A tryptophan on a helix of bacterioferritin from Halobacteroidaceae marked one end of the site for this 93-residue minibinder. No experimental measurements went into the work: the structures and the effects on binding were all computed.

Target sequence: MQKKEIIKKLNWFYTLEHNQVDLYTTQSKNTDNLYIKKTFARISLIEQKHVNIVADKIKELGGTPTLLGNVIGSLSGRITGKLTGKTDMINLLKLNIKLEEKAMQDYKKFISSVENNEDLSELLWSNLIDEDLHKAWFYSKIDELESF

Starting binder: DDNEIIEILELIAKFIKNNDKVLKVLLSYLDALEKNDDEDEIQEALNDLVEALLDGGFNSLAGIALMIYYFILEDFDEETIEAIRKFKKKYKK

Predicted complex (target, then binder):
């Protein structure tokens, strides 16, 4: 994969990770259950690390971190509603799982195309595994909520 | 890939199914995606959906709608368009 193509793909992930930060920050602010609220906030901080790591790699390669198709700057400034009820939380966690699975699939595709670039591959693997751990927590929380 | 998008859309529909205004805006956005004529028109329709979700108090769904858009940009194909058509048929009024 050529350097220009790598930068274009990294800007895609830069955009994805930015949206994940905003998503999980918004979910944290809209959640009253303290443990779930703090977990969403923690996941958002981890996604912010992904943003920073991807941005730094883009700069190292001579590119400029650029948000692609930036339709919404920040959802966190527009918080008006709260998640209430167990069924709404279960459905939200299911949505989060689907989003994490898609992100992981896209990371796997990118990793397979840059296997000879060890530093980039290690960065992408680290981000992928974090998404998998987030997904595992969402599954575990759904199981807990459905049990009681 | 198009199965993942439809599963996400089905879950969103469960949240908003009793809000006819938001559902109508969602279906209009899917119309713009199906046409696939102009990226600016698709982004404007997405902005309308996000605003409708925020006005309806569906803040977390607005973020998910944005993420669906970026996933579609990565993998837009005829199978995705057909999945969108099937979804619209199910929820049309």
């Amino acid at each position: 994969m050529q350097k220009k193509e790598i930068i274009k793909k990294l800007n895609w992930f830069y955009t994805l990770e930015h949206n994940q930060v905003d998503l999980y920050t918004t979910q944290s602010k809209n959640t009253d259950n303290l443990y779930i609220k703090k977990t969403f906030a923690r996941i958002s901080l981890i996604e912010q690390k992904h943003v920073n790591i991807v941005a730094d790699k883009i700069k190292e390669l001579g590119g400029t971190p650029t948000l692609l198709g930036n339709v919404i700057g920040s959802l966190s400034g527009r918080i008006t509603g709260k998640l209430t009820g167990k069924t709404d939380m279960i459905n939200l966690l299911k949505l989060n799982i689907k989003l994490e699975e898609k992100a992981m699939q896209d990371y796997k595709k990118f990793i397979s195309s840059v296997e000879n670039n060890e530093d980039l591959s290690e960065l992408l693997w680290s981000n992928l595994i974090d998404e998998d751990l987030h997904k595992a927590w969402f599954y575990s929380k759904i199981d807990e909520l459905e049990s009681f | 890939d198009d199965n993942e998008i439809i599963e996400i859309l089905e879950l969103i529909a469960k949240f908003i199914k009793n809000n006819d205004k938001v559902l109508k805006v969602l279906l209009s956005y899917l119309d713009a995606l199906e046409k696939n004529d102009d990226e600016d028109e698709i982004q404007e329709a997405l902005n309308d959906l996000v605003e409708a979700l925020l006005d309806g108090g569906f803040n977390s769904l607005a973020g998910i709608a944005l993420m669906i858009y970026y996933f579609i940009l990565e993998d837009f194909d005829e199978e995705t368009i057909e999945a969108i058509r099937k979804f619209k048929k199910k929820y049309k009024k």

That tryptophan, target W12, adjoined a surface of leucines (L16, L23, L92, L95, L99) interrupted by polar N19 and Q20. Lysines lined one side, and a loop carrying I72, L75 and R78 ran along the other. The binder laid helix 4 across the middle, helix 1 against the region around target L95, and helix 3 against the loop. Each step made one mutation in the incumbent, meaning the best design so far. Mutated positions always belong to the binder.

Step 1 was L66Q in helix 4, where the leucine had rested against target V71. The modelled interaction got stronger, and the mutation was kept. Q66 contacted target N19 and I72, hydrogen bonding to N19 and to the I72 backbone, while binder M67 also reached N19. The amide probably suited this spot because it could pair with polar groups on both the target's helix and its loop, which leucine cannot do.

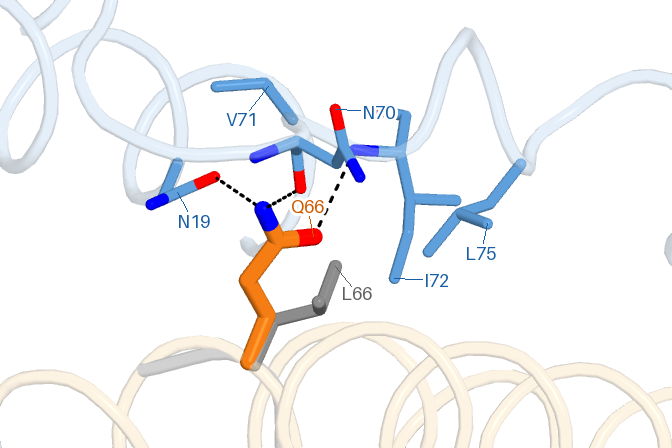
L66Q, with the old side chain in gray, the new one in orange, and target N19, N70, V71, I72 and L75 in blue. These views use one predicted model apiece and draw its polar contacts as dashes; the text follows the consensus of the predictions, so the two can differ.

Step 2, I64G, removed a helix 4 side chain that sat among target L23, L95 and L99. The predicted effect was strongly negative, and no reliable binding arrangement emerged. Glycine presumably left a hole in this hydrophobic cluster, and its flexibility may also have loosened the helix.

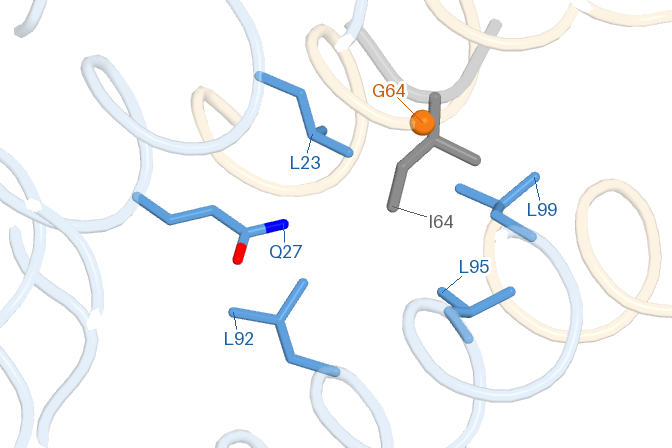
I64G laid onto the incumbent's pose, with target L23, Q27, L92, L95 and L99.

In step 3, F15A trimmed the helix 1 ring that lay against target D88, N91 and L92. The modelled interaction weakened. Alanine held no consistent contact and the binder shifted, separating its L54, I64 and M67 from target L75, L23 and Q20, respectively. Such distant losses suggested that the ring helped seat the whole binder.

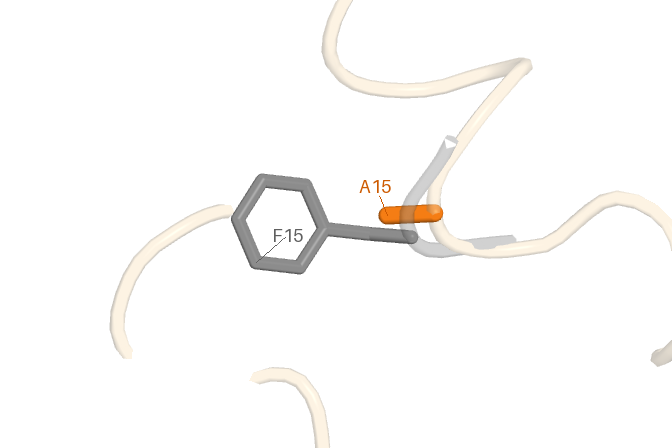
F15A, with the old binder laid onto the new pose and no target residue near enough to draw.

Step 4 tried L11V, also in helix 1, at a leucine touching target K94 and L95. The modelled interaction became much weaker, and the binder could not be placed with confidence. Valine is still hydrophobic, but it is shorter and branches next to the backbone, so it may have lacked the reach while also fitting the helix less well.

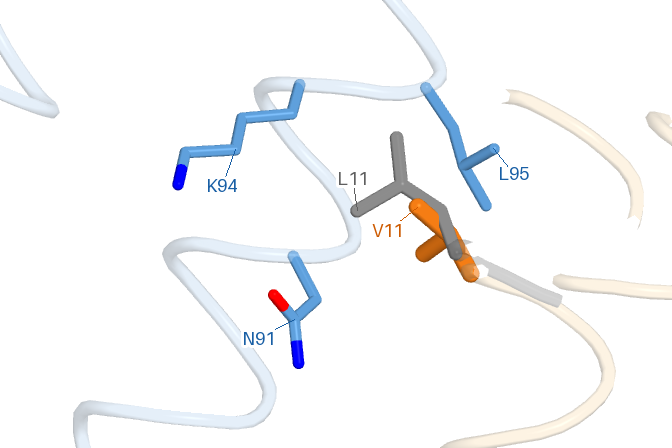
L11V beside target N91, K94 and L95.

Step 5 put glutamine in place of the isoleucine between target L23, L95 and L99, giving I64Q. The predicted effect was large and negative, with no dependable pose. Glutamine has bulk and is comfortable in helices, so together with the glycine result this pointed to a need for nonpolar surface here.

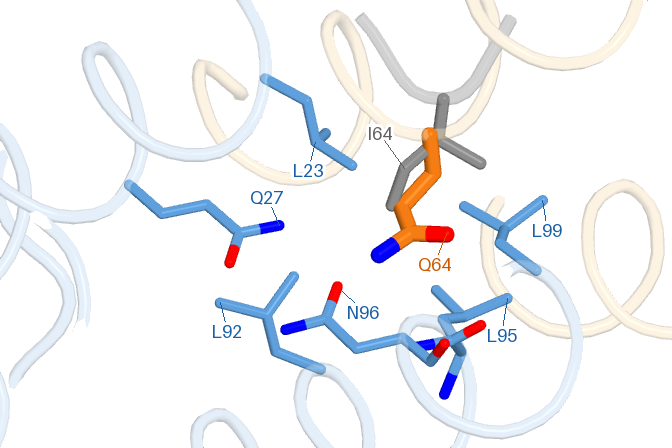
I64Q superimposed on the incumbent's pose, among target L23, Q27, L92, L95, N96 and L99.

Step 6, E51F, replaced a helix 3 glutamate that formed a salt bridge with target R78. The modelled interaction got far weaker, leaving the binding geometry uncertain. An aromatic ring can stack on arginine, but here it apparently made a poor substitute for an opposite charge.

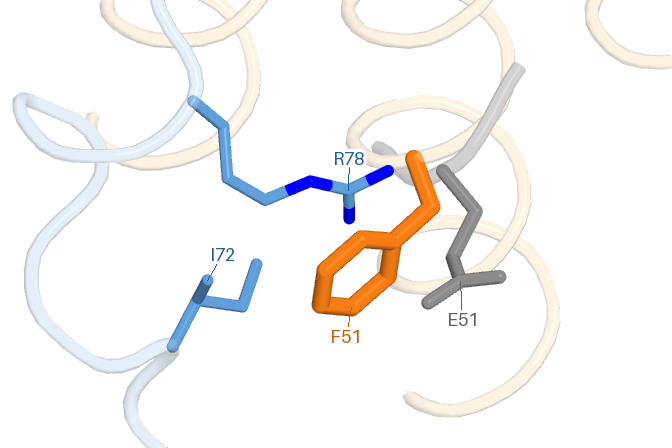
E51F laid onto the incumbent's pose, near target I72 and R78.

Step 7 was N47A, at a helix 3 asparagine that only grazed target N70 and I72. The predicted effect was negative. Alanine retained just a faint contact with I72. The polar side chain may have complemented the loop, though contacts this light did not really explain the loss.

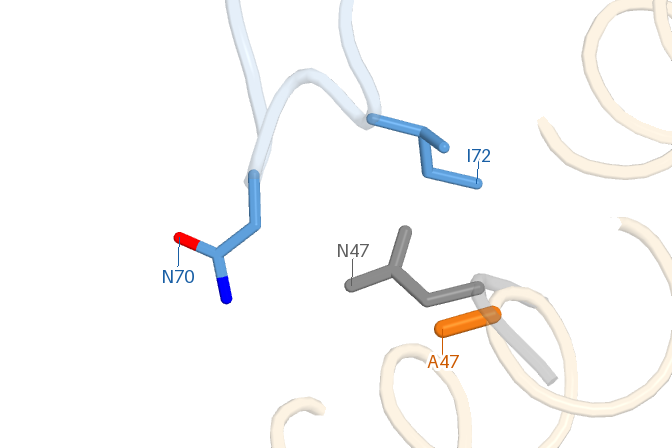
N47A next to target N70 and I72.

In step 8, G57L added a side chain to a loop glycine that brushed target T80. The modelled interaction weakened, and no trustworthy pose was found. Leucine may have been too large for the gap, or the turn may have needed backbone angles that glycine adopts more easily.

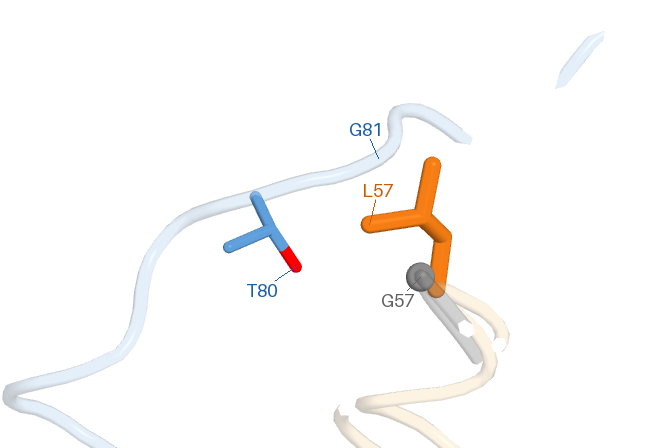
G57L alongside target T80 and G81.

Step 9, N59K, changed an asparagine near the start of helix 4 that lightly touched target T26, N30 and the stretch from R78 to G81. The predicted effect was negative, and the binder's placement became unclear. A longer, positively charged side chain could have been crowded there or repelled by target R78.

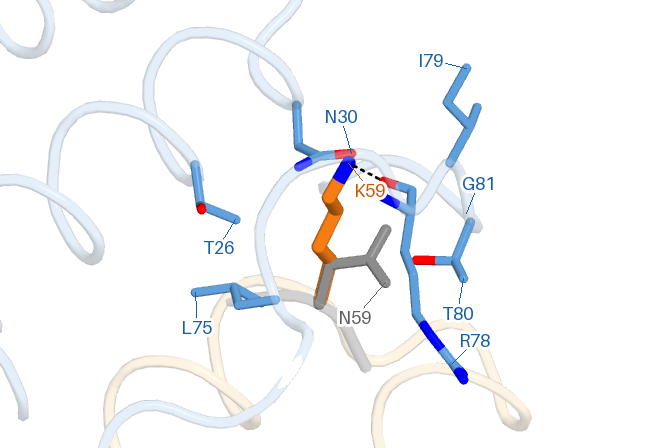
N59K amid target T26, N30, L75, R78, I79, T80 and G81.

Step 10 tested E74W, where the helix 4 glutamate paired with target K9 and leaned on W12. The modelled interaction stayed about the same, so the incumbent remained. The new tryptophan found no steady partner. Binder L46 gained target I72, while binder L54 and I64 lost target L75 and L23. The salt bridge therefore seemed dispensable, unless the rearrangement compensated for it.

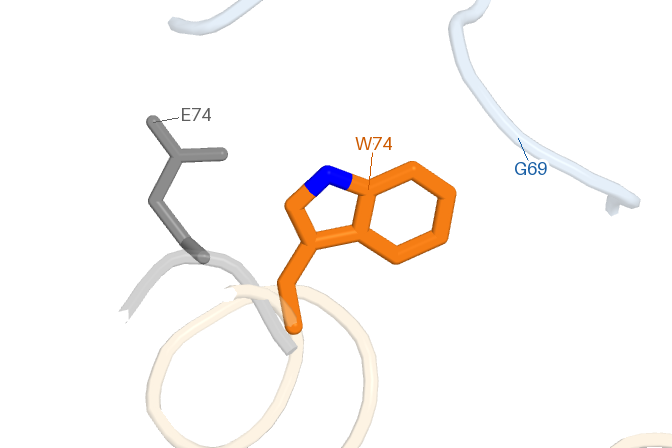
E74W, with the old binder laid onto the new pose and target G69 drawn.

Step 11 was G63W, at a helix 4 glycine in marginal contact with target L23 and L75. The modelled interaction got weaker. The indole did reach target N19, D22, L23, T26 and L75, and binder N59 gained target T80, but binder M67 lost target Q20. Bulk at this close approach may have wedged the helix out of its preferred seat despite the added contacts.

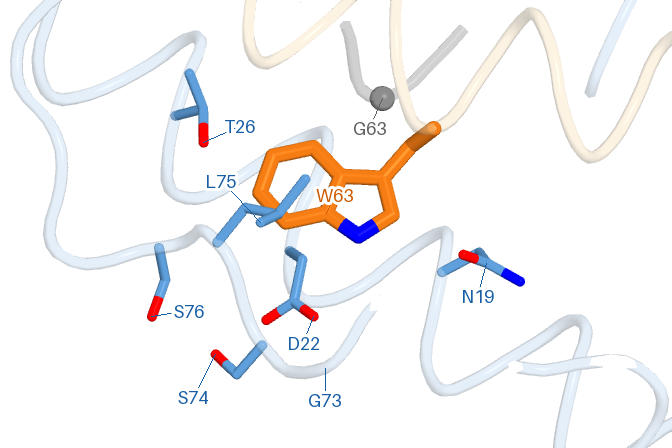
G63W with target N19, D22, T26 and the loop from G73 to S76.

In step 12, S60F replaced a helix 4 serine lying against target L92. The predicted effect was positive, and the mutation joined L66Q in the incumbent. The phenylalanine reached L83 on the target's loop. Covering that leucine with a nonpolar ring probably buried hydrophobic surface that the small, polar serine had left open.

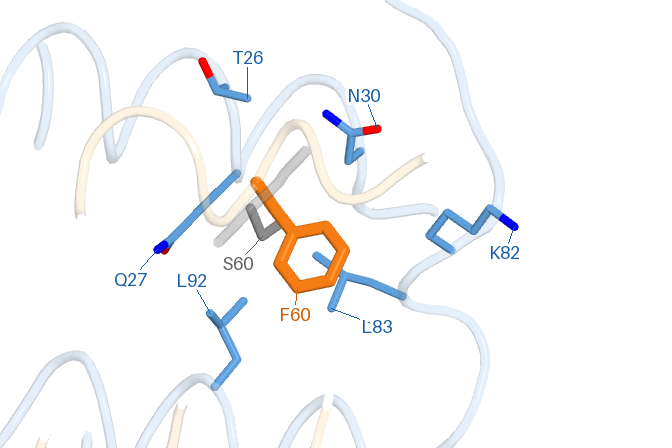
S60F among target T26, Q27, N30, K82, L83 and L92.

Step 13, F71A, cut back a helix 4 ring that contacted target L16, L99 and K102. The modelled interaction became much weaker. Alanine kept only K102, and binder E74 now sat close to the similarly charged target D106. Uncovering the leucines was the likeliest cause, perhaps compounded by that repulsion.

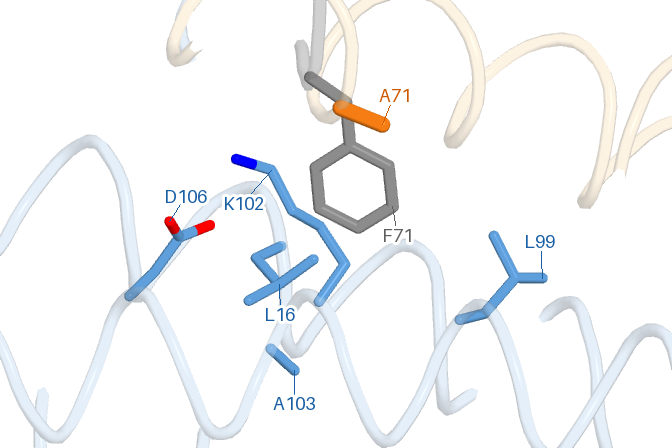
F71A facing target L16, L99, K102, A103 and D106.

Step 14 introduced F15D at the helix 1 phenylalanine resting on target D88, N91 and L92. The predicted effect was strongly negative, and the complex had no convincing arrangement. Like alanine, aspartate gave up the ring's packing, but it would also have brought a negative charge toward target D88, which could account for the larger penalty.

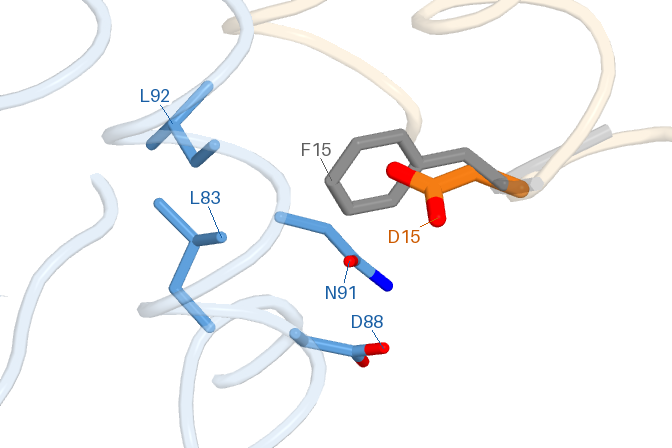
F15D overlaid on the incumbent's pose, with target L83, D88, N91 and L92.

Step 15 was G56A, at the end of helix 3, where glycine had no lasting contact with the target. The predicted effect was essentially neutral, and the mutation was not kept. Alanine made no steady contact either, suggesting that there was room for a methyl group but nothing for it to engage.

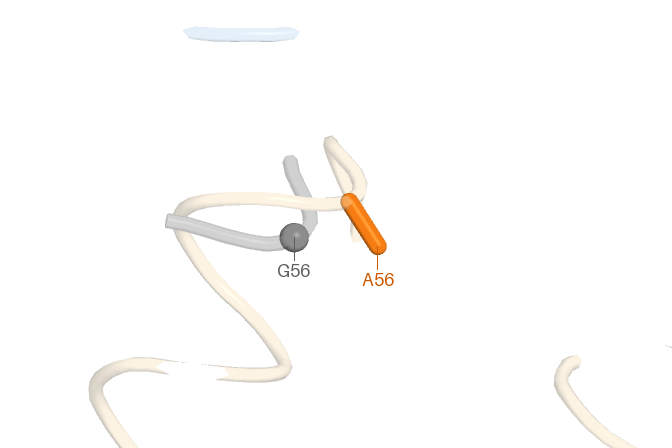
G56A, with no target residue close enough to show.

Step 16, Y70L, exchanged a helix 4 tyrosine that in the incumbent lay against target W12. The modelled interaction got much stronger, and the mutation was carried forward with S60F/L66Q. Leucine kept W12 and added target T15 and L16. Elsewhere, binder Q43 met target G69, binder N47 met target I72, and the binder's G57 backbone hydrogen bonded to target T80, although binder F71 lost target L99. The more compact side chain probably nestled better beside the tryptophan, letting the binder settle against the target's loop.

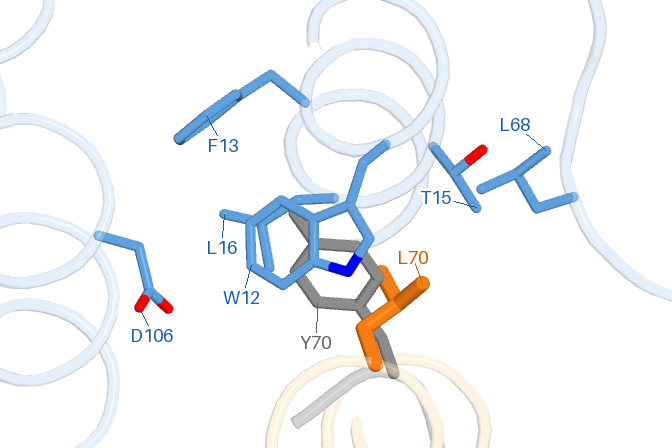
Y70L with target W12, F13, T15, L16, L68 and D106.

In step 17, F71W enlarged the ring that now touched target W12, L16 and K102. The modelled interaction was little changed, and phenylalanine stayed. Tryptophan held those contacts, added target L99 and hydrogen bonded to D106, while binder M67 and L70 gained target L23 and L68. However, binder D55 lost its salt bridge to target R78, and binder G57 and Q66 lost target T80 and T15. Gains and losses seemed to cancel, with either aromatic ring supplying the coverage that alanine had lacked.

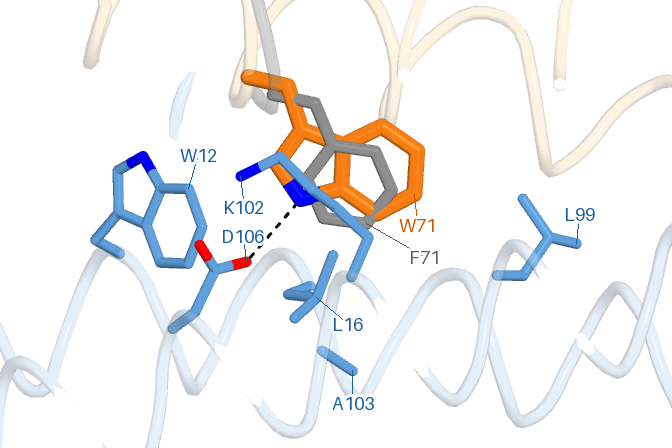
F71W against target W12, L16, L99, K102, A103 and D106.

Step 18 made N19E in a binder loop, at an asparagine with no regular target partner. The predicted effect was about neutral, and the incumbent stood. Glutamate likewise found no stable contact. Binder E4 gained target K102, and binder N59 traded a backbone hydrogen bond to target T26 for packing against it, while binder D55 and Q66 lost target R78 and T15. These scattered changes apparently added up to little.

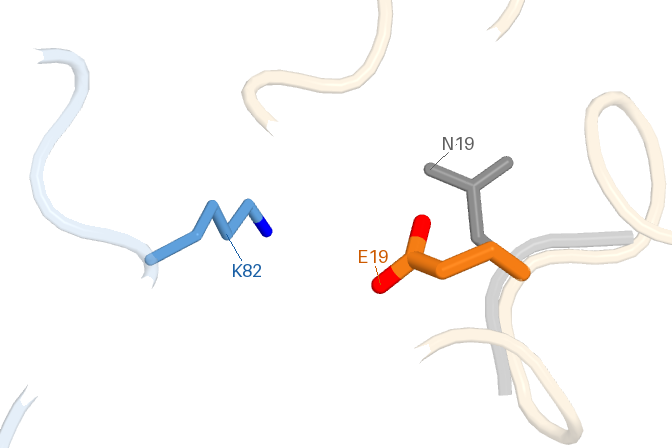
The binder mutation N19E, with target K82.

The best design overall was S60F/L66Q/Y70L. Its modelled interaction was much stronger than that of the starting binder, and its interface was predicted with confidence.

Final binder: DDNEIIEILELIAKFIKNNDKVLKVLLSYLDALEKNDDEDEIQEALNDLVEALLDGGFNFLAGIAQMIYLFILEDFDEETIEAIRKFKKKYKK

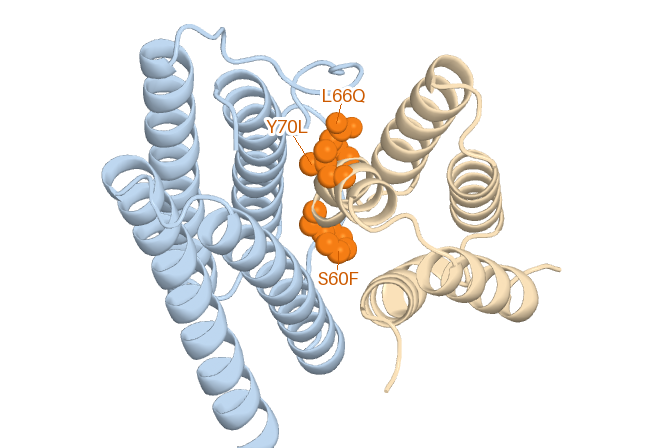
The whole final complex, with the target in pale blue, the binder in pale orange and the S60F/L66Q/Y70L side chains as orange spheres.

For this target, the predictions favored a hydrophobic face with well-matched side chain sizes. On binder helix 4, that meant leucine at 70 against target W12, T15 and L16, an aromatic ring at 71, nonpolar isoleucine at 64, and phenylalanine at 60 reaching target L83. On helix 1, it meant a full-length leucine at 11 over target L95 and phenylalanine at 15 by target L92. Polar residues were favored where they had partners: glutamine at 66 between target N19 and the loop backbone, glutamate at 51 opposite target R78, and the asparagines at 47 and 59 along the target's loop.

The predictions disfavored shrinking binder positions 11, 15, 64 or 71, putting polar or charged groups at 64 or 15, placing lysine at 59, and replacing glycine 57 or 63 with a bulky residue. Binder positions 19, 56 and 74 tolerated the single mutation tried at each, but offered no predicted gain.